# Design review: an antibody Fv against a ParB/Sulfiredoxin domain protein

The target was a ParB/Sulfiredoxin domain-containing protein from Candidatus Shapirobacteria.

Target sequence, possibly a single domain: MTERMVKLDKNVIFPTGYPRKESSINVGRVTRLEDLSLWDIMVDDIDGLLFVFEGNHRVGRALELAEGQEIPLDVERVSFQRKAEILAFQDKMANNGIRNYPDFIQRMQQLRKEK

Starting Fv, numbered sequentially along each chain: VH: QVQLVQSGAEVKKPGSSVKVSCKASGYTFTDHSINWVRQAPGQGLEWMGRIIIVTGKADYNGKFKGRVTITADKSTSTAYMELSSLRSEDTAVYYCARPEGRISGFAYWGQGTLVTVSS VL: DIVMTQTPLSLPVTPGEPASISCRSSKSLDYYDDHIFLYWYLQKPGQSPQLLIYQVSNRYSGVPDRFSGSGSGTDFTLKISRVEAEDVGVYYCAQKSLSRITFGGGTKVEIK

Structure prediction before any mutation:
């Protein structure tokens, strides 16, 4: 596991969970990337694609604010078993409408508007 | 073997500053943050802040904002904590600490540096 | 900041008996992201703190299985199933969220 500067790219970085309302609201209060807490955002590297383990909402917000900029990530290469678990969960998420960060971000935006 | 070795004890006057060093070895210095935690005599642990080495960005406990500065020198694998405008209540043991892995908390601690503030 | 409140402040125990330490957070620790980063540390007399438990319930390498952690939301517990003499010291819970780490006030475990 290493800390690396990684370019924010919606075609490279993928969520591994569903948006939650309180988290979506909390990150939405941050309007500039330099004000966003980038503490200990953790990703799993599968063949050059990065699957977020921790920090799903913060990465989503960072993509909203400043796609193309670099952020620090804790990157881990995964075992064959872990890879299979991630890909299976990705299929489950896709069946529930969250395939990628554009979908995740859209859901975060919906949740921020709800009472 | 991961080691964090801190500078020696210091005696300081009120109103002055102290800068404690933490020399890291046994791992790639830019891979992990360095955190600073202090403990006043007979008291509990208090997180002061940390630095993300690869970016140089520091985050601080709001209690210390304005008086604490955390820095790192990549070329010497050394982190620093500087506390200014010292008061007697800043008398404490100051620790540097590093996480083990992405979820493991602080597995590695320096030996501690006693800073005594007295007139 | 999230305040971590530990009880009891002092816990005298007889060797071989169980012990339980409570830690309560001022806010739920699962609101902000995907995992609960709740830790337990032991500081033995004259030593630097040592990590016991991470992410609520996971024992750090080398930590005996008599130590167990549990909890969710705002309420967390460290249990020692059978206290041994080397378990004396001050136990701290800690949380990590929102670029902040806060420690509980500590629980001193001592042999009576």
């Amino acid at each position: 596991m290493t800390e690396r500067m990684v370019k924010l790219d919606k075609n490279v970085i993928f969520p591994t969970g569903y948006p939650r309302k309180e988290s979506s609201i909390n990150v939405g209060r941050v309007t500039r990337l330099e004000d966003l807490s980038l503490w200990d955002i953790m990703v799993d590297d599968i063949d050059g694609l990065l699957f977020v383990f921790e920090g799903n909402h913060r990465v989503g917000r960072a993509l909203e604010l400043a796609e193309g900029q670099e952020i620090p990530l804790d990157v881990e290469r995964v075992s064959f078993q872990r890879k299979a678990e991630i890909l299976a969960f990705q299929d489950k998420m896709a069946n529930n409408g969250i395939r990628n960060y554009p979908d995740f971000i859209q859901r975060m935006q919906q949740l921020r508007k709800e009472k | 073997q991961v080691q964090l070795v801190q500078s020696g004890a210091e005696v300081k006057k009120p109103g002055s500053s102290v800068k404690v060093s933490c020399k890291a070895s046994g791992y790639t210095f830019t891979d992990h943050s360095i955190n600073w935690v202090r403990q006043a005599p007979g008291q509990g642990l208090e997180w002061m802040g940390r630095i993300i080495i690869v970016t140089g960005k520091a985050d601080y406990n709001g209690k210390f904002k304005g008086r604490v500065t955390i820095t790192a020198d990549k070329s010497t694998s050394t982190a620093y904590m500087e506390l200014s405008s010292l008061r007697s209540e800043d008398t404490a043991v100051y620790y540097c600490a590093r996480p083990e892995g992405r979820i493991s908390g602080f597995a590695y601690w320096g030996q501690g540096t006693l800073v005594t503030v007295s007139s | 900041d999230i305040v971590m409140t530990q009880t009891p402040l002092s816990l005298p125990v007889t060797p071989g008996e169980p012990a339980s330490i409570s830690c309560r957070s001022s806010k739920s620790l699962d609101y902000y992201d995907d995992h609960i980063f709740l830790y337990w540390y032991l500081q033995k007399p004259g030593q630097s703190p040592q990590l016991l438990i991470y992410q609520v319930s996971n024992r750090y390498s080398g930590v005996p299985d008599r130590f167990s952690g549990s909890g969710s939301g705002t309420d967390f517990t460290l249990k020692i199933s059978r206290v041994e003499a080397e378990d004396v010291g001050v136990y701290y819970c800690a949380q990590k969220s929102l670029s902040r780490i806060t420690f509980g006030g500590g629980t001193k475990v001592e042999i009576k």

Every structure and outcome here was computed by a prediction model, not measured in an assay.

## Heavy CDR2 and light CDR1

The first step put tyrosine in place of heavy Asp59, which grazed target Trp39, and asparagine in place of light Tyr32, which lay against target Asn26 and made a backbone hydrogen bond to target Ser23. Predicted binding was about the same, and neither swap was kept. Tyr59 found no steady partner, while the Asn32 backbone bonded to target Arg20, perhaps offsetting the lost contacts.

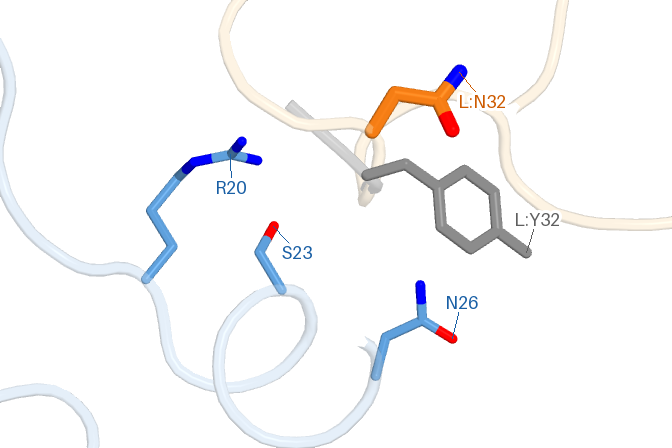
Asparagine (orange) in place of light Tyr32 (gray), with target Arg20, Ser23 and Asn26 in blue. Throughout, dashed lines are the polar contacts of just the one model drawn; the text goes by what most predictions agree on, which may be fewer bonds.

Next came glutamine in place of heavy Arg50, which rested on target Trp39 and formed a salt bridge with target Asp40. The variant came out behind in the prediction and was dropped. It could not be placed confidently on the target, but losing the charge that paired with Asp40 was a plausible cause.

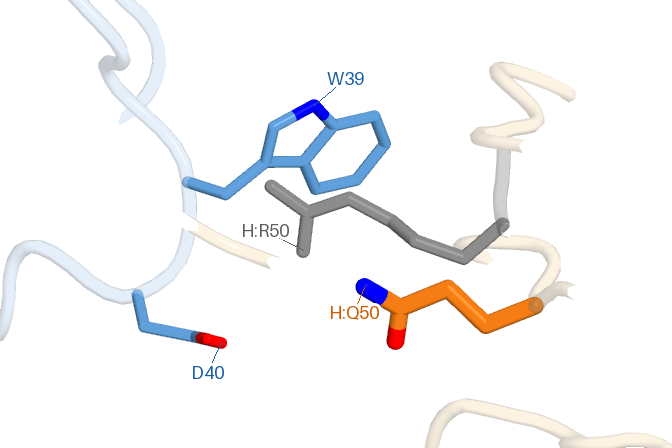
Glutamine in place of heavy Arg50, with target Trp39 and Asp40.

## Heavy CDR3 and the light-chain loops

Step three combined alanine in place of heavy Gly101, which had no steady contact, with isoleucine in place of heavy Arg102. The arginine lay against target Met1, Met42 and Phe53 and formed salt bridges with target Asp44 and Glu76. By the model, this design was far less likely to bind, and it was discarded. No reliable pose emerged. Isoleucine cannot pair with the acids, though losing glycine's flexibility may also have hurt.

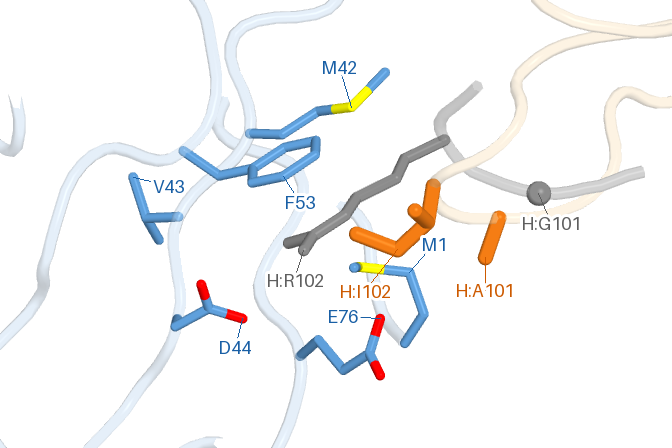
Isoleucine in place of heavy Arg102 and alanine in place of heavy Gly101, with target Met42, Asp44, Phe53 and Glu76.

Step four tried glutamate in place of light Tyr31 and asparagine in place of light His35. The tyrosine touched target Glu22 and Ser23; the histidine sat against target Phe53 and hydrogen-bonded to target Glu54 through both backbone and side chain. The pair was predicted to impair binding and was set aside. The pose was uncertain, and either a new acid near Glu22 or the missing histidine could have been responsible.

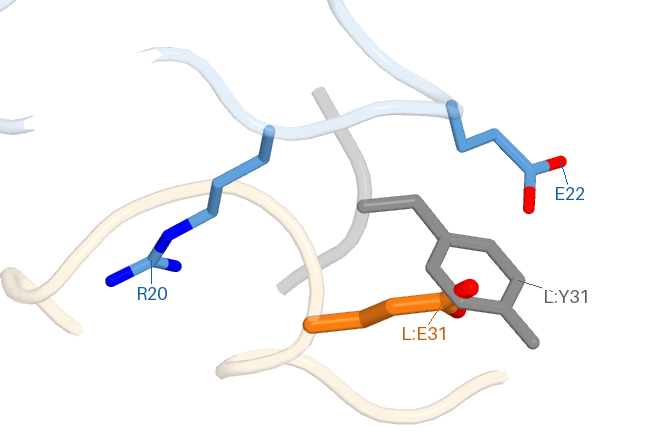
Glutamate in place of light Tyr31, with target Arg20 and Glu22.

Step five made a single swap, tyrosine in place of heavy Arg102, the partner of target Asp44 and Glu76. It fell far behind in the prediction, so arginine stayed. There was no dependable pose, but the result suggested that an aromatic ring could not substitute for positive charge here, despite the hydrophobic neighbors.

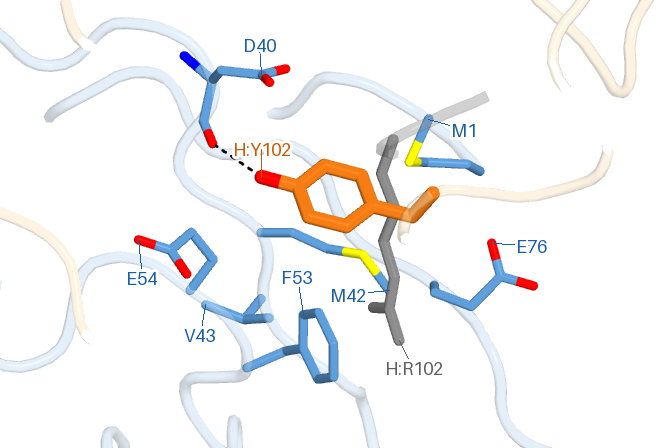
Tyrosine in place of heavy Arg102, with target Met1, Met42, Phe53 and Glu76.

Step six introduced glycine in place of light Leu98, which only brushed target Ser37. The prediction hardly moved, and leucine was retained. Glycine lightly touched target Trp39 and Asp40, consistent with a peripheral position. Elsewhere, heavy Arg50 lost its hold on those two residues, while heavy Lys57 gained a possibly compensating salt bridge to target Glu3.

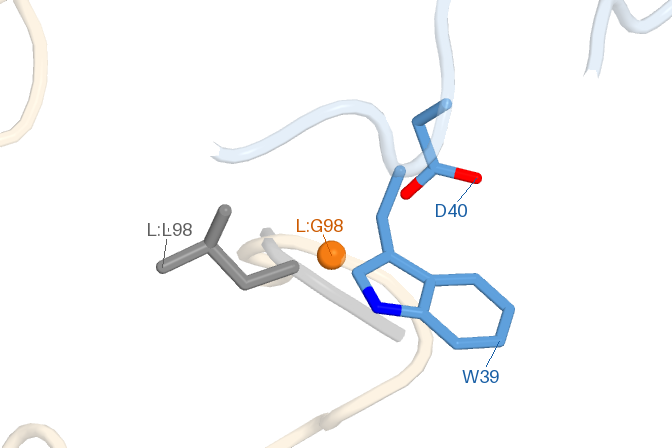
Glycine in place of light Leu98, with target Trp39 and Asp40 and the old binder laid onto the new pose.

Step seven put valine in place of heavy Ile103, which leaned on target Met42 and Phe53. This was predicted to improve binding, and the variant became the best design so far. Valine made no steady target contact, so the contacts did not explain the gain.

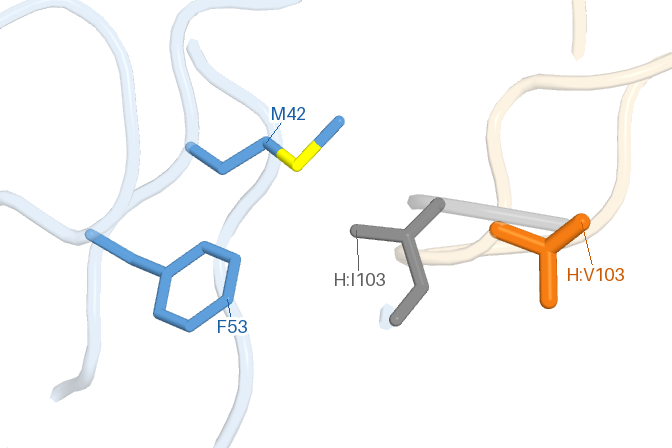
Valine in place of heavy Ile103, with target Met42 and Phe53.

## The heavy-chain loops and light CDR1

Step eight tried glutamate in place of heavy Ser33 and valine in place of heavy Ser104. Neither serine touched the target consistently. The design came out far behind in the prediction and was abandoned. Its pose was unresolved; the larger side chains may have crowded the loops, or the added charge may have repelled the target's acids.

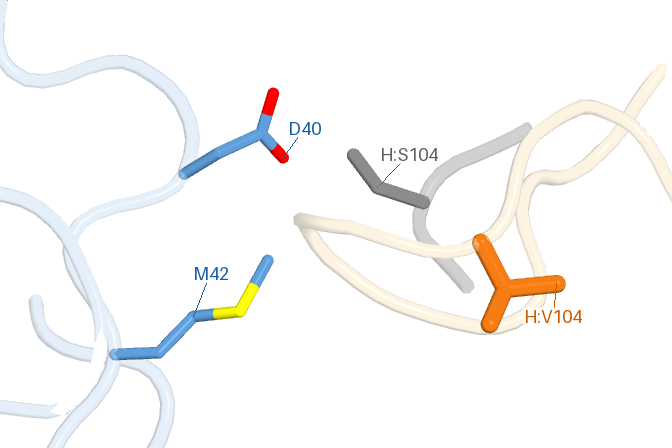
Valine in place of heavy Ser104, laid onto the earlier design's pose, with target Asp40 and Met42.

Step nine paired serine in place of heavy Ile52, which grazed target Glu3, with aspartate in place of light Tyr31, by then resting on target Asn26. The model made this design more likely to bind, and both swaps were carried forward. Ser52 hydrogen-bonded to Glu3 and met target Trp39, while heavy Val54 settled against Glu3 and heavy Asp59 against Trp39. Light Asp31 had no steady contact, and light Asp33 lost its salt bridge to target Arg58. The small, polar serine may have let heavy CDR2 sit closer, although neither swap was tested alone.

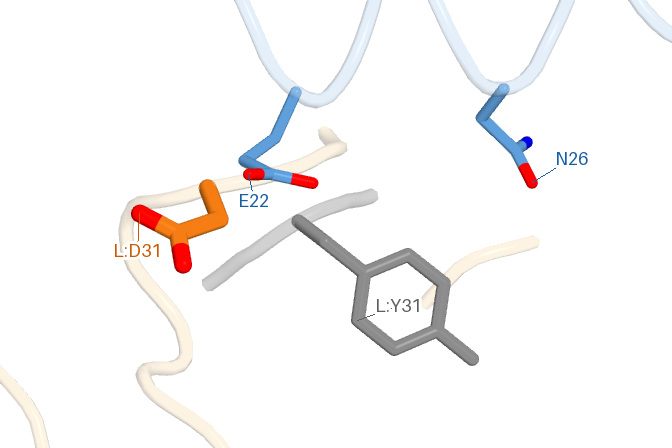
Aspartate in place of light Tyr31, with target Glu22 and Asn26.

## Heavy CDR2 at target Trp39 and Asp40

Step ten put asparagine in place of heavy Arg50, which still engaged target Trp39 and Asp40. The swap was predicted to impair binding and was not kept. Asparagine had no lasting contact, the pose shifted, and heavy Ser52 and Val54 let go of target Glu3. Like glutamine, it probably lacked the reach and charge to hold this region in place.

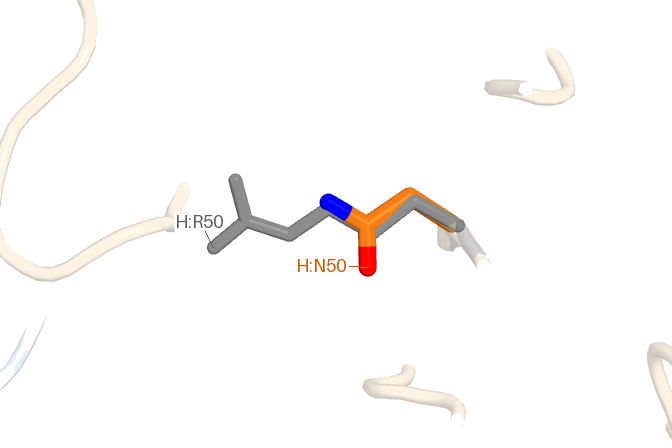
Asparagine in place of heavy Arg50, with the old binder laid onto the new pose and no target residue near enough to draw.

Step eleven tried tryptophan in place of that same heavy Arg50, plus leucine in place of heavy Ala58, which skimmed target Trp39. The variant was much less likely to bind, by the model, and was dropped. Neither new residue held a contact, and the binder again shifted, losing the heavy Ser52 and Val54 interactions. Bulk apparently could not replace arginine's charge, though leucine may have shared the blame.

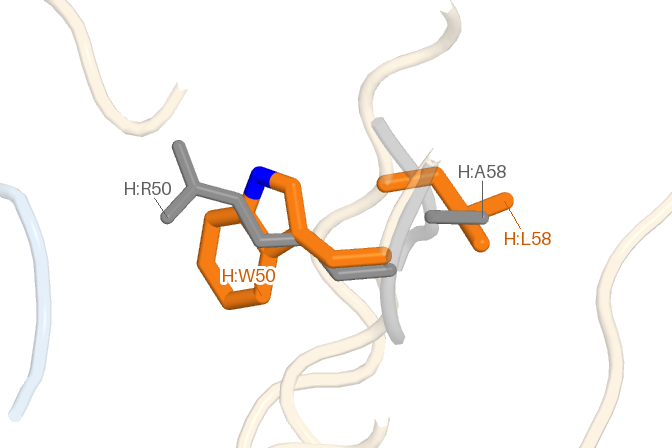
Tryptophan in place of heavy Arg50 and leucine in place of heavy Ala58, with the old binder laid onto the new pose and no target residue near enough to draw.

## Around target Phe53 and Glu54

Step twelve brought tyrosine in place of light Phe37, which lay against target Glu54, and leucine in place of light Ser97, which had no steady partner. The pair came out ahead in the prediction and joined the best design so far. Tyr37 kept the packing and added a hydrogen bond to Glu54, while light His35 lost one to that residue. Leu97 remained unengaged. A hydroxyl donating to the target's carboxylate was the likelier explanation, but the swaps were not separated.

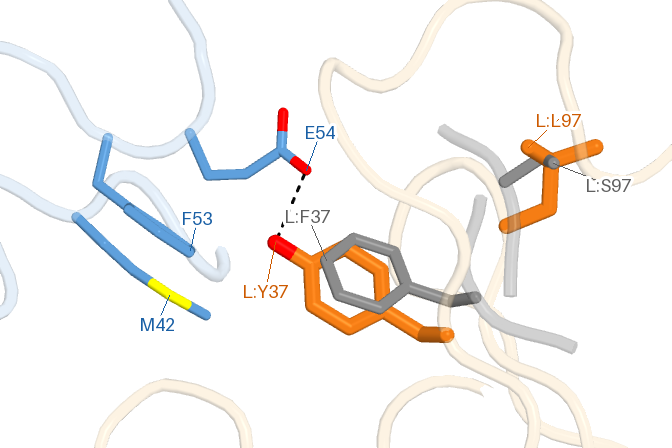
Tyrosine in place of light Phe37 and leucine in place of light Ser97, with target Met42, Phe53 and Glu54.

Step thirteen put lysine in place of heavy Arg102, which at this point touched target Met42, Phe53 and Glu76 but formed a salt bridge only with target Asp44. Predicted binding improved, and lysine was adopted. It paired with both Asp44 and Glu76 and lay along target Met1 and Phe53, despite the like charge of target Arg82 nearby. Light His35 also regained its bond to target Glu54. Unlike isoleucine and tyrosine, lysine preserved the charge, and its compact tip may have fitted between the acids better than arginine's.

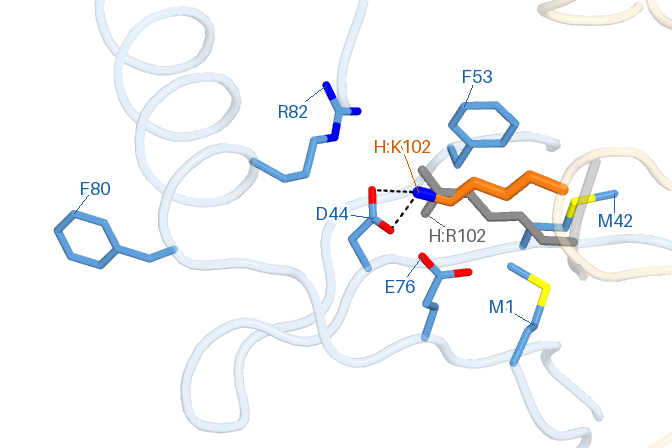
Lysine in place of heavy Arg102, with target Met1, Asp44, Phe53, Glu76 and Arg82.

Step fourteen combined arginine in place of heavy Lys102, the partner of those two acids, with threonine in place of light Asp33, which sat near target Glu54 and bonded through its backbone to target Arg20. The prediction put this design far behind, and neither swap survived. Arginine kept both salt bridges and threonine hydrogen-bonded to Glu54, but light Tyr32 lost target Ser23 and Asn26, and light Asp34 lost its packing against target Asn56. Since the drop exceeded the earlier gain from lysine, threonine probably contributed by unsettling light CDR1.

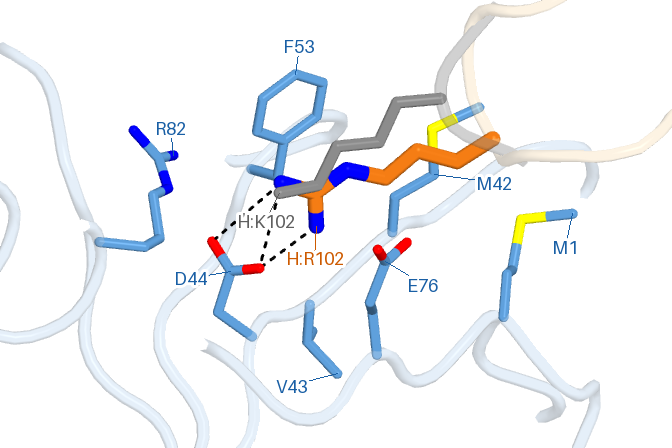
Arginine in place of heavy Lys102, with target Met42, Asp44, Phe53 and Glu76.

## Heavy CDR2 and light CDR3

Step fifteen tried alanine in place of heavy Thr55, which rested on target Pro72, and tyrosine in place of light Leu98, then just reaching target Asn26. Together they were predicted to impair binding and were left out. Alanine still met Pro72, tyrosine brushed target Ser37, and light Tyr32 lost contact with target Glu22. These small changes did not reveal which swap was responsible.

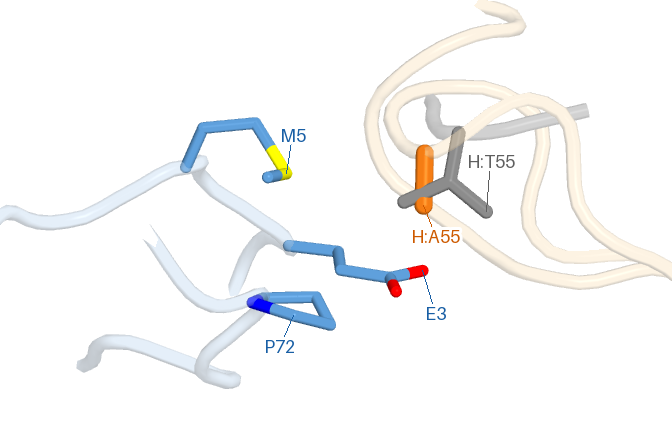
Alanine in place of heavy Thr55, with target Glu3, Met5 and Pro72.

## The whole interface

The best design overall carried heavy Ser52, Lys102 and Val103 with light Asp31, Tyr37 and Leu97. It came out far ahead of the start in the prediction, with a confidently modelled interface.

Final sequence: VH: QVQLVQSGAEVKKPGSSVKVSCKASGYTFTDHSINWVRQAPGQGLEWMGRISIVTGKADYNGKFKGRVTITADKSTSTAYMELSSLRSEDTAVYYCARPEGKVSGFAYWGQGTLVTVSS VL: DIVMTQTPLSLPVTPGEPASISCRSSKSLDDYDDHIYLYWYLQKPGQSPQLLIYQVSNRYSGVPDRFSGSGSGTDFTLKISRVEAEDVGVYYCAQKLLSRITFGGGTKVEIK

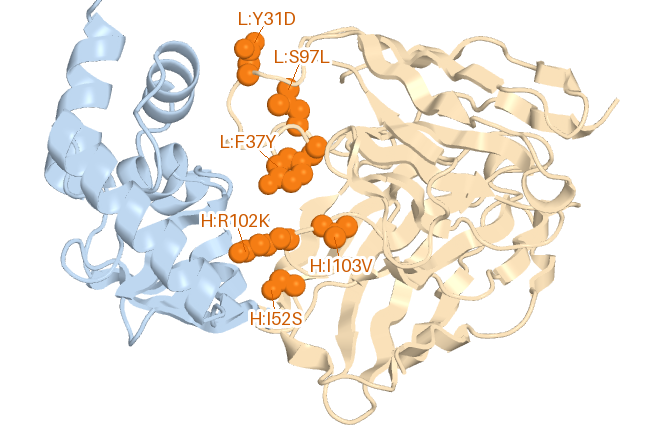
The final complex, with the target pale blue, the binder pale orange and side chains that differ from the start as orange spheres.

The predictions favored two long, positively charged side chains: arginine at heavy 50 for target Trp39 and Asp40, and lysine, ahead of arginine, at heavy 102 for target Asp44 and Glu76. They also favored hydrogen-bonding partners along target Phe53 to Asn56, supplied by light Asp34, His35 and Tyr37. Smaller side chains suited heavy 103 (valine) and heavy 52 (serine, beside target Glu3), though the support for Ser52 and Tyr37 came from paired swaps.

The clearest thing to avoid was an uncharged residue at heavy 50 or 102. Less certainly, the predictions argued against replacing light Asp33 or His35, and against enlarging heavy Ser33 and Ser104 together.